Q: What is the target, and how does the starting design sit on it?

A: The target is a GIY-YIG domain-containing protein from Halobacteria, and the binder is a nanobody that meets it with CDR1, CDR2, CDR3 and part of the framework. All structures and binding effects here are computed, not measured.

Q: The target sequence is: MEAHQLTRERVRHVVSEDQSGFYRLGYVLNGRFHTTYVGRSDTCLQRRLLVHVRESWQEAFVARPAENKAEAYRMECLFYHLEQPDLGNKIHPGKPDGVSAECPYCLQEAAIANSSTTTTTITNAD

The starting nanobody is: QVQLVESGGGLVQPGGSLRLSCAASRSISDLFGMGWYRQAPGKERESVASHTRGGTTKYADSVKGRFTISRDNAKNTVYLQMNSLKPEDTAVYYCTTIRRGPEPDSWGQGTQVTVSS

In silico complex, binder last:
């Protein structure tokens, strides 16, 4: 995926109307894109990015259209967990209306934590 | 917590200039970045200019070539030089701190800029 300047012109050129998808915001330094925020749109990725053009400090974005909101959610979750140490996201991505699948990466983290807790509990069970 | 105090606003004629200042309560060299936002009556707040500690800057399209953000780390002060002012620049201007997310972290109380004949 290619990084673009976060401008009205570039967003309208690169991103189609009426399409769900996910995106990353950030900056370019020494030819590299650095992600600082991840997000999605369940309905119109272009409109979501145009709001960021007006309101957000980030200079660059990467966008990927998705077939549907469940795919957009899964990709947002993926990058949220992959980029976590360097992200400015305050909260985990919210599940879209009508999607029952949970974030698989949160489930993996919970399983690891429960494995540690289970081991400790067994050791301390009298 | 960073406290921010803006100054330098006022009434100016079209084509005029103003320099806004923003004093921070602690070292700005330790902050991820600083920015200026503005809000005109009946409009949503918008990003005007931003500057990160890595040297990245962004300007709103409506102010490019007319406004310049700068900082003086020794004085813990961020500036917005506004030239060739237009009536549509009339707004309350806010100094902000920014972090890795899209929303500003801390806000000043704002300073009024009015461009009118």
């Amino acid at each position: 995926m290619e990084a673009h300047q976060l401008t009205r012109e570039r967003v309208r050129h690169v991103v189609s109307e009426d399409q769900s998808g996910f995106y990353r915001l950030g900056y370019v330094l020494n030819g590299r894109f650095h992600t600082t925020y991840v997000g999605r749109s369940d309905t119109c990725l272009q409109r979501r990015l145009l709001v960021h053009v007006r309101e957000s400090w980030q200079e660059a974005f990467v966008a990927r259209p998705a077939e549907n909101k469940a795919e957009a959610y899964r990709m947002e979750c993926l990058f949220y967990h992959l980029e976590q140490p360097d992200l400015g996201n305050k909260i985990h991505p919210g599940k879209p209306d009508g999607v029952s699948a949970e974030c698989p990466y949160c489930l993996q983290e919970a399983a690891i934590a429960n494995s540690s807790t289970t081991t400790t509990t067994i050791t301390n069970a009298d | 917590q960073v406290q921010l105090v803006e100054s330098g606003g006022g009434l100016v004629q079209p084509g005029g200039s103003l320099r806004l200042s923003c004093a921070a309560s602690r070292s700005i060299s330790d902050l991820f970045g600083m920015g200026w936002y503005r809000q005109a009556p009946g409009k949503e707040r918008e990003s005007v200019a931003s500057h990160t500690r890595g040297g990245t800057t962004k300007y709103a399209d409506s102010v490019k070539g007319r406004f310049t953000i700068s900082r003086d780390n020794a004085k813990n002060t961020v500036y917005l030089q506004m030239n060739s002012l237009k009536p549509e620049d009339t707004a309350v201007y806010y100094c902000t701190t920014i972090r890795r997310g899209p929303e500003p972290d801390s806000w000043g109380q704002g300073t009024q800029v009015t461009v009118s004949s």

Numbering each chain sequentially, without an antibody scheme, which residues meet?

A: Target W57 is central, touched by binder F32, T52, K58 and I98 and hydrogen-bonded by the CDR3 backbone. In the framework, binder E44 forms a salt bridge with target R54, and binder Y37 lies against target E55. This design is the first template, meaning the best so far, on which variants are built and against which they are judged.

Q: Verdict on T56→I/R100→P?

A: Detrimental, by prediction. In CDR2, isoleucine keeps threonine's contact with target Y27 but loses E59. In CDR3, proline retains backbone hydrogen bonds to target T36 and Q58 and adds one to W57, but lacks arginine's reach to T35, D86 and L87. Either loss could matter.

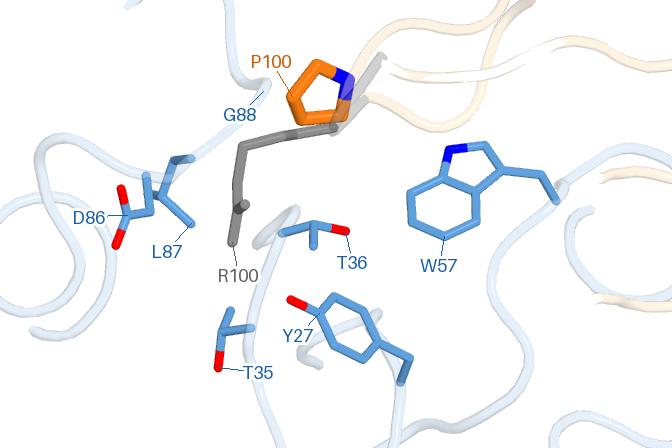
R100→P near target T35, T36, D86 and L87, with the old side chain gray, the new one orange and target residues blue. Each close-up shows one of several predicted models, with close polar atoms joined by dashes; some don't hold up in repeat predictions, and the text doesn't count them.

Q: If F32→I/G54→D were adopted, would it be worth keeping?

A: No, predicted binding declines sharply. In the template, F32 of CDR1 rests on target W57, and G54 of CDR2 grazes target L29. The variant has no reliable placement. Lost aromatic packing may contribute, but the mutations cannot be separated.

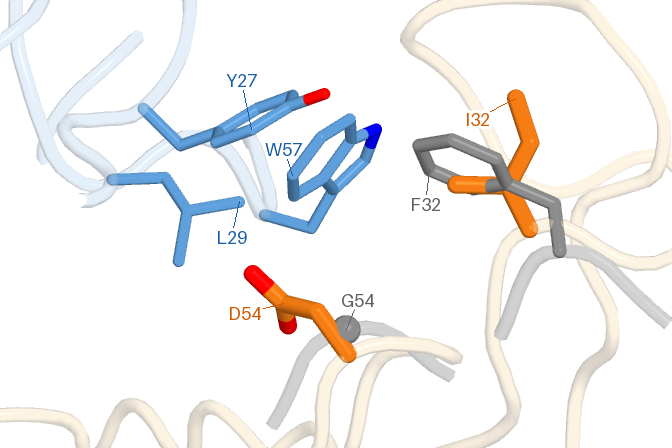
F32→I/G54→D laid onto the template's pose, with target Y27, L29 and W57.

Q: Is G54→K/E103→D something I'd regret ordering?

A: Probably; modelled binding gets much worse, and the pose becomes uncertain. E103 in CDR3 has no stable target contact and binder G54 hardly any, so contacts don't explain this.

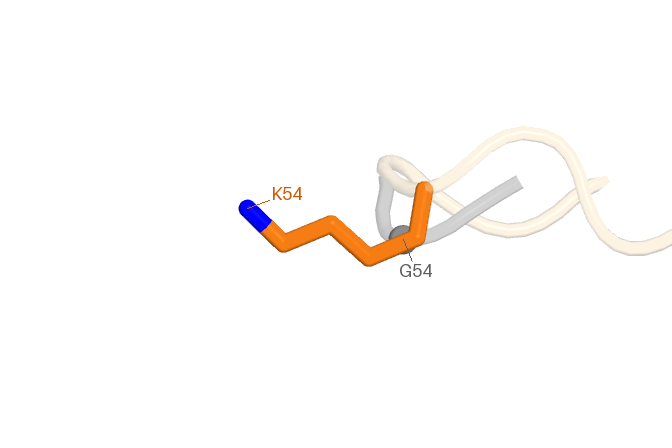
G54→K laid onto the template's pose, with no target residue near enough to draw.

Q: Verdict on S50→I/K58→Q?

A: Strongly detrimental in the prediction, with no dependable fit. Both sit in CDR2, where S50 skims target W57 and K58 hydrogen-bonds to the backbone of target V53, S56 and Q58. Isoleucine may crowd W57, or the shorter, neutral glutamine may fail to replace lysine's bonds.

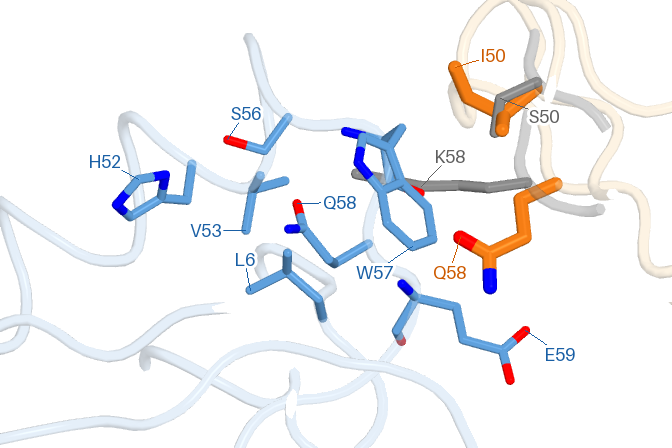
S50→I/K58→Q laid onto the template's pose, with target V53, S56, W57 and Q58.

Q: Would T56→Y/P102→N be worth keeping?

A: No, computed binding falls steeply. The template's T56 touches target Y27 and E59, while its CDR3 P102 lies against the rings of target Y37 and H52. The variant finds no convincing position. Polar, flexible asparagine may be a poor substitute for proline, though the tyrosine could also be responsible.

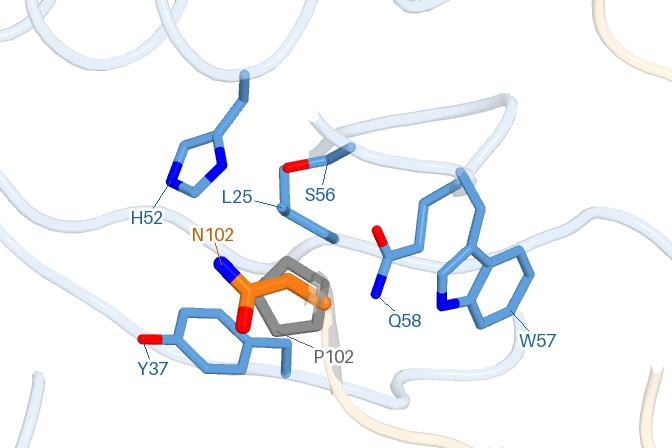
P102→N with target Y37, H52 and S56.

Q: Would I regret ordering G54→L/I98→W?

A: Probably; binding is expected to be far worse, with no clear docking. I98 in CDR3 sits against target W57, where tryptophan may be too bulky. Leucine also removes glycine's flexibility near target L29, so the cause is unresolved.

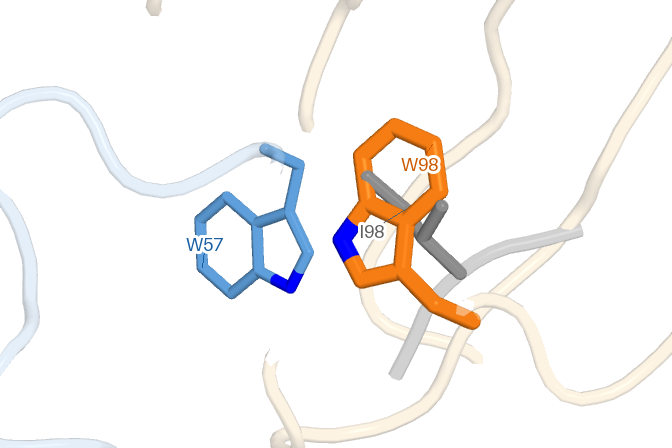
I98→W with target W57.

Q: Verdict on G55→S/P102→T?

A: Beneficial, by prediction, and this becomes the template. Threonine preserves proline's contacts with target Y37 and H52 and adds S56. Position 55 in CDR2 has no lasting contact before or after. Hydrogen bonds also appear from binder T56 to target E59 and from the binder's G101 backbone to target Q58. Neither mutation can be credited alone.

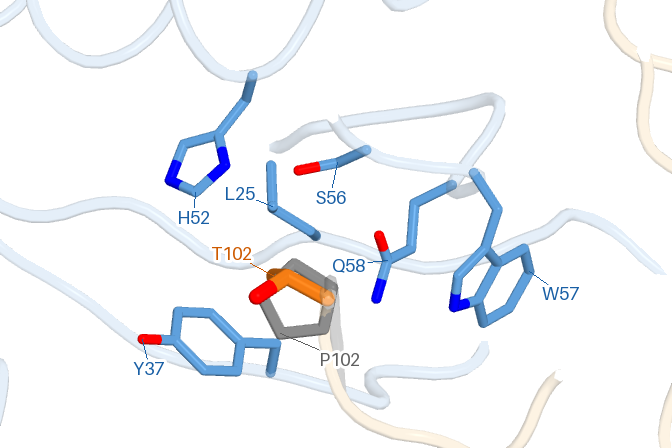
P102→T with target Y37, H52, S56 and Q58.

Q: If I98→L/T102→P were adopted, would it be worth keeping?

A: Yes, predicted binding improves. Leucine meets target W57 as isoleucine does, while the restored proline gives up target S56. The newly gained hydrogen bonds disappear, but binder E46, K58 and R100 gain packing against target R54, Q58 and L87, respectively. The template is now the start plus G55→S/I98→L, so threonine at 102 is not needed for a gain.

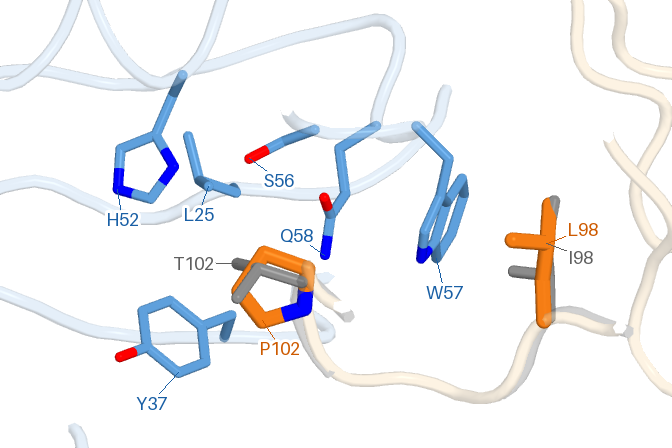
I98→L/T102→P with target Y37, H52 and W57.

Q: Is P102→L something I'd regret ordering?

A: Probably; modelled binding gets far worse. Proline's fit against target Y37 and H52 gives way to an uncertain pose. This lone mutation suggests that hydrophobicity is not enough, and that size or backbone shape matters.

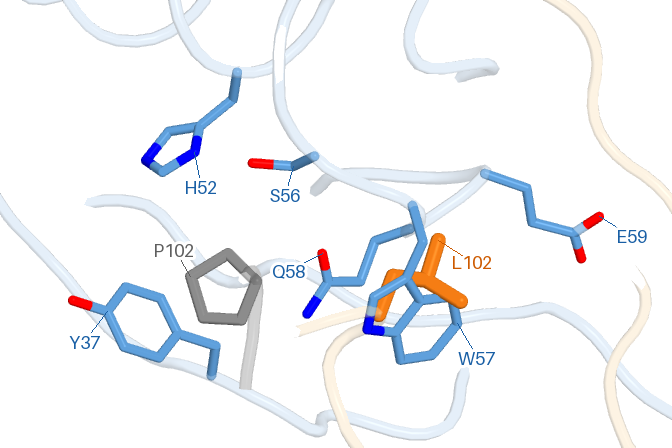
P102→L laid onto the template's pose, with target Y37 and H52.

Q: Verdict on P102→G?

A: Strongly detrimental, as computed, with no trustworthy placement. Glycine removes both the ring touching target Y37 and H52 and its restraint on the loop. Since threonine is tolerated and leucine is not, the site seems to suit a compact, conformationally restricted residue.

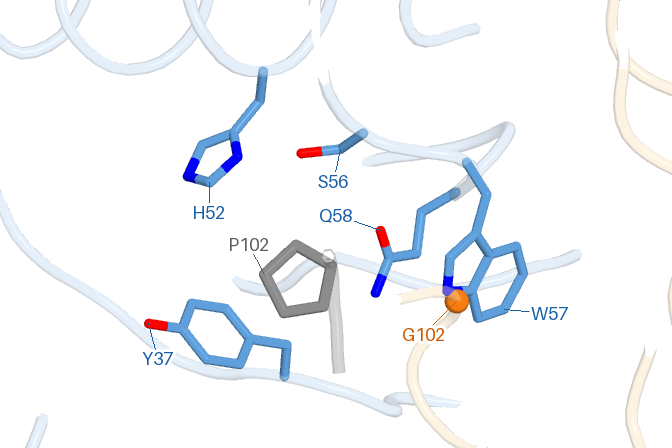
P102→G laid onto the template's pose, with target Y37 and H52.

Q: Would L98→P be worth keeping?

A: No, predicted binding declines. Proline still touches target W57, and binder R53 and S55 gain contacts with target Y27 and V28, but binder K58 loses its hold on target Q58. Proline may alter the base of CDR3, although the contacts give no clear answer.

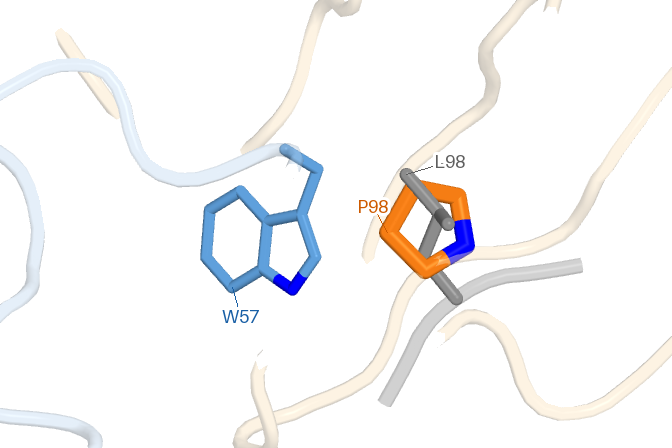
L98→P with target W57.

Q: Would I regret ordering L98→Y/G101→L?

A: Probably; expected binding is much worse, and no pose is secure. In the template, both positions meet target W57, L98 by packing and G101 through a backbone hydrogen bond. Extra bulk at either could disrupt that close fit.

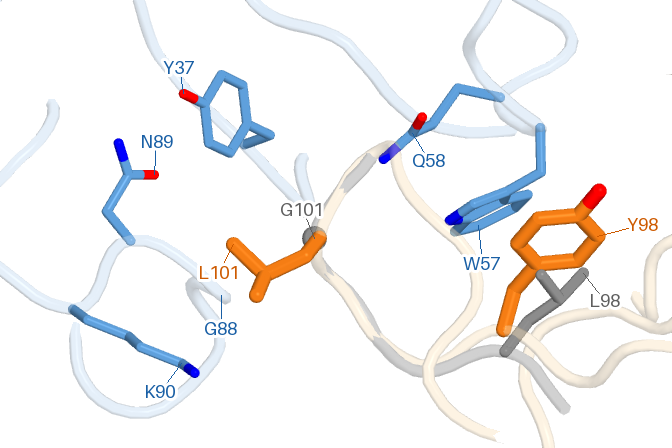
L98→Y/G101→L with target Y37, W57 and Q58.

Q: Verdict on T56→W?

A: Beneficial in the prediction, and it joins the template. Threonine touches only target E59, whereas tryptophan spreads across H4, Q5, V28, E59 and A60, with a backbone hydrogen bond to E59. Binder S55 now hydrogen-bonds to the backbone of target V28, and binder R53 meets target Y27, while binder E46 and K58 let go of target R54 and Q58. The broad ring plausibly covers surface that threonine cannot reach. The earlier tyrosine is no clean comparison, being paired with P102→N.

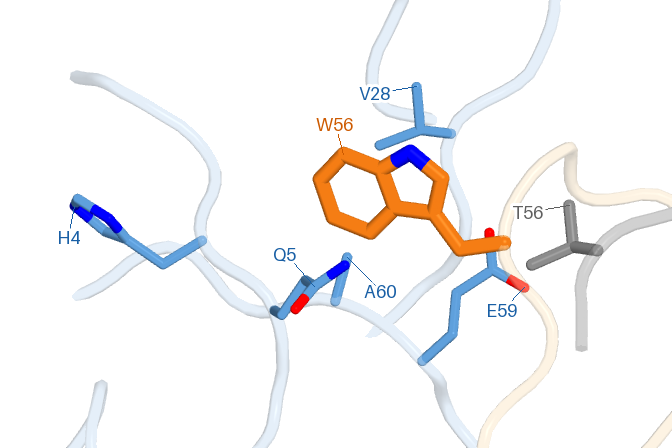
T56→W, with the old binder laid onto the new pose, among target H4, Q5, V28, E59 and A60.

Q: If R100→L were adopted, would it be worth keeping?

A: Not especially; computed binding barely changes, so R100 stays. Leucine loses the hydrogen bond to target D86 but preserves the backbone bonds to T36 and Q58 and the packing against T36, D86 and L87. Backbone and hydrocarbon reach seem to matter more here than charge.

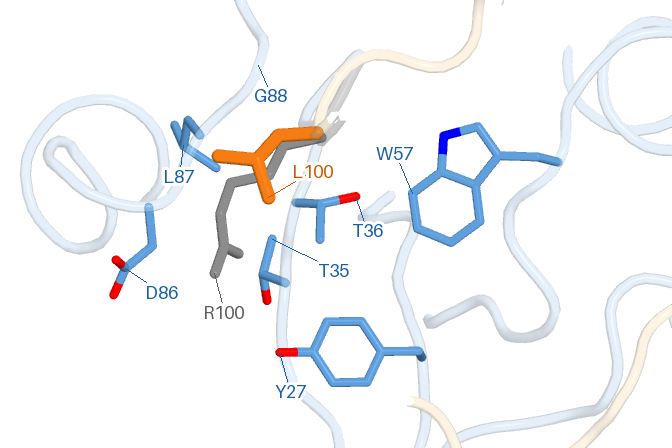
R100→L with target T36, D86 and L87.

Q: Is W56→K/R99→V something I'd regret ordering?

A: Probably; predicted binding gets worse. Lysine makes a salt bridge with target E59 and a hydrogen bond to the V28 backbone, but tryptophan's broad packing is gone. Valine in CDR3 keeps the backbone bond to target W57. Binder E46 and K58 regain contacts, while F32 and R53 lose target Y27 and S50 loses its bond to target W57. Charge pairing may not repay the lost surface, though R99→V could contribute.

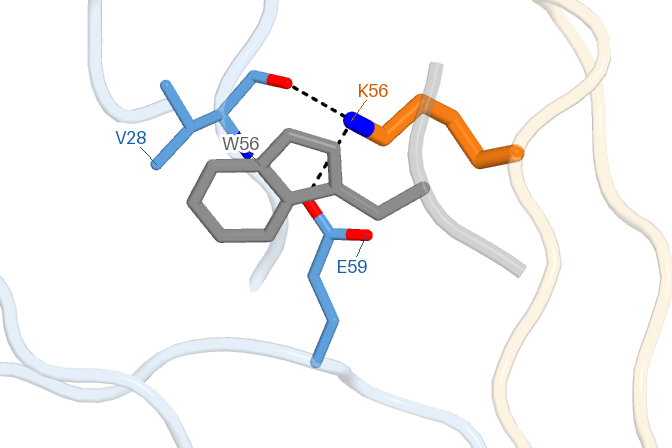
W56→K, with the old binder laid onto the new pose, beside target V28 and E59.

Q: Which design is best overall?

A: The one carrying G55→S/T56→W/I98→L, which has a confidently modelled interface and is predicted to bind far better than the start. Its sequence is: QVQLVESGGGLVQPGGSLRLSCAASRSISDLFGMGWYRQAPGKERESVASHTRGSWTKYADSVKGRFTISRDNAKNTVYLQMNSLKPEDTAVYYCTTLRRGPEPDSWGQGTQVTVSS

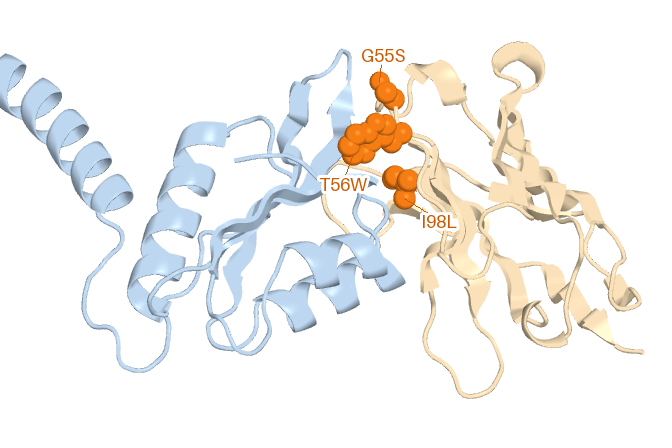
The final complex, with the target pale blue, the binder pale orange and the side chains of G55→S/T56→W/I98→L as orange spheres.

Q: What does this target want from a binder?

A: The predictions favor enclosing target W57 with binder F32, S50, T52 and an aliphatic L98, while the backbone of binder residues 99 to 101 hydrogen-bonds to target W57, T36 and Q58. In CDR2, they favor a broad tryptophan at 56, with S55 and K58 bonding to target backbone. Position 100 accepts arginine or leucine, and 102 suits compact proline or threonine against target Y37 and H52. The framework contacts with target R54 and E55 persist, though no mutation tests them.

The predictions argue against leucine or glycine at binder 102 and proline at 98. Aromatics at 98, bulk at 50 or 101, lysine at 56 and replacement of F32, G54 or K58 also look risky, but that evidence comes only from paired mutations.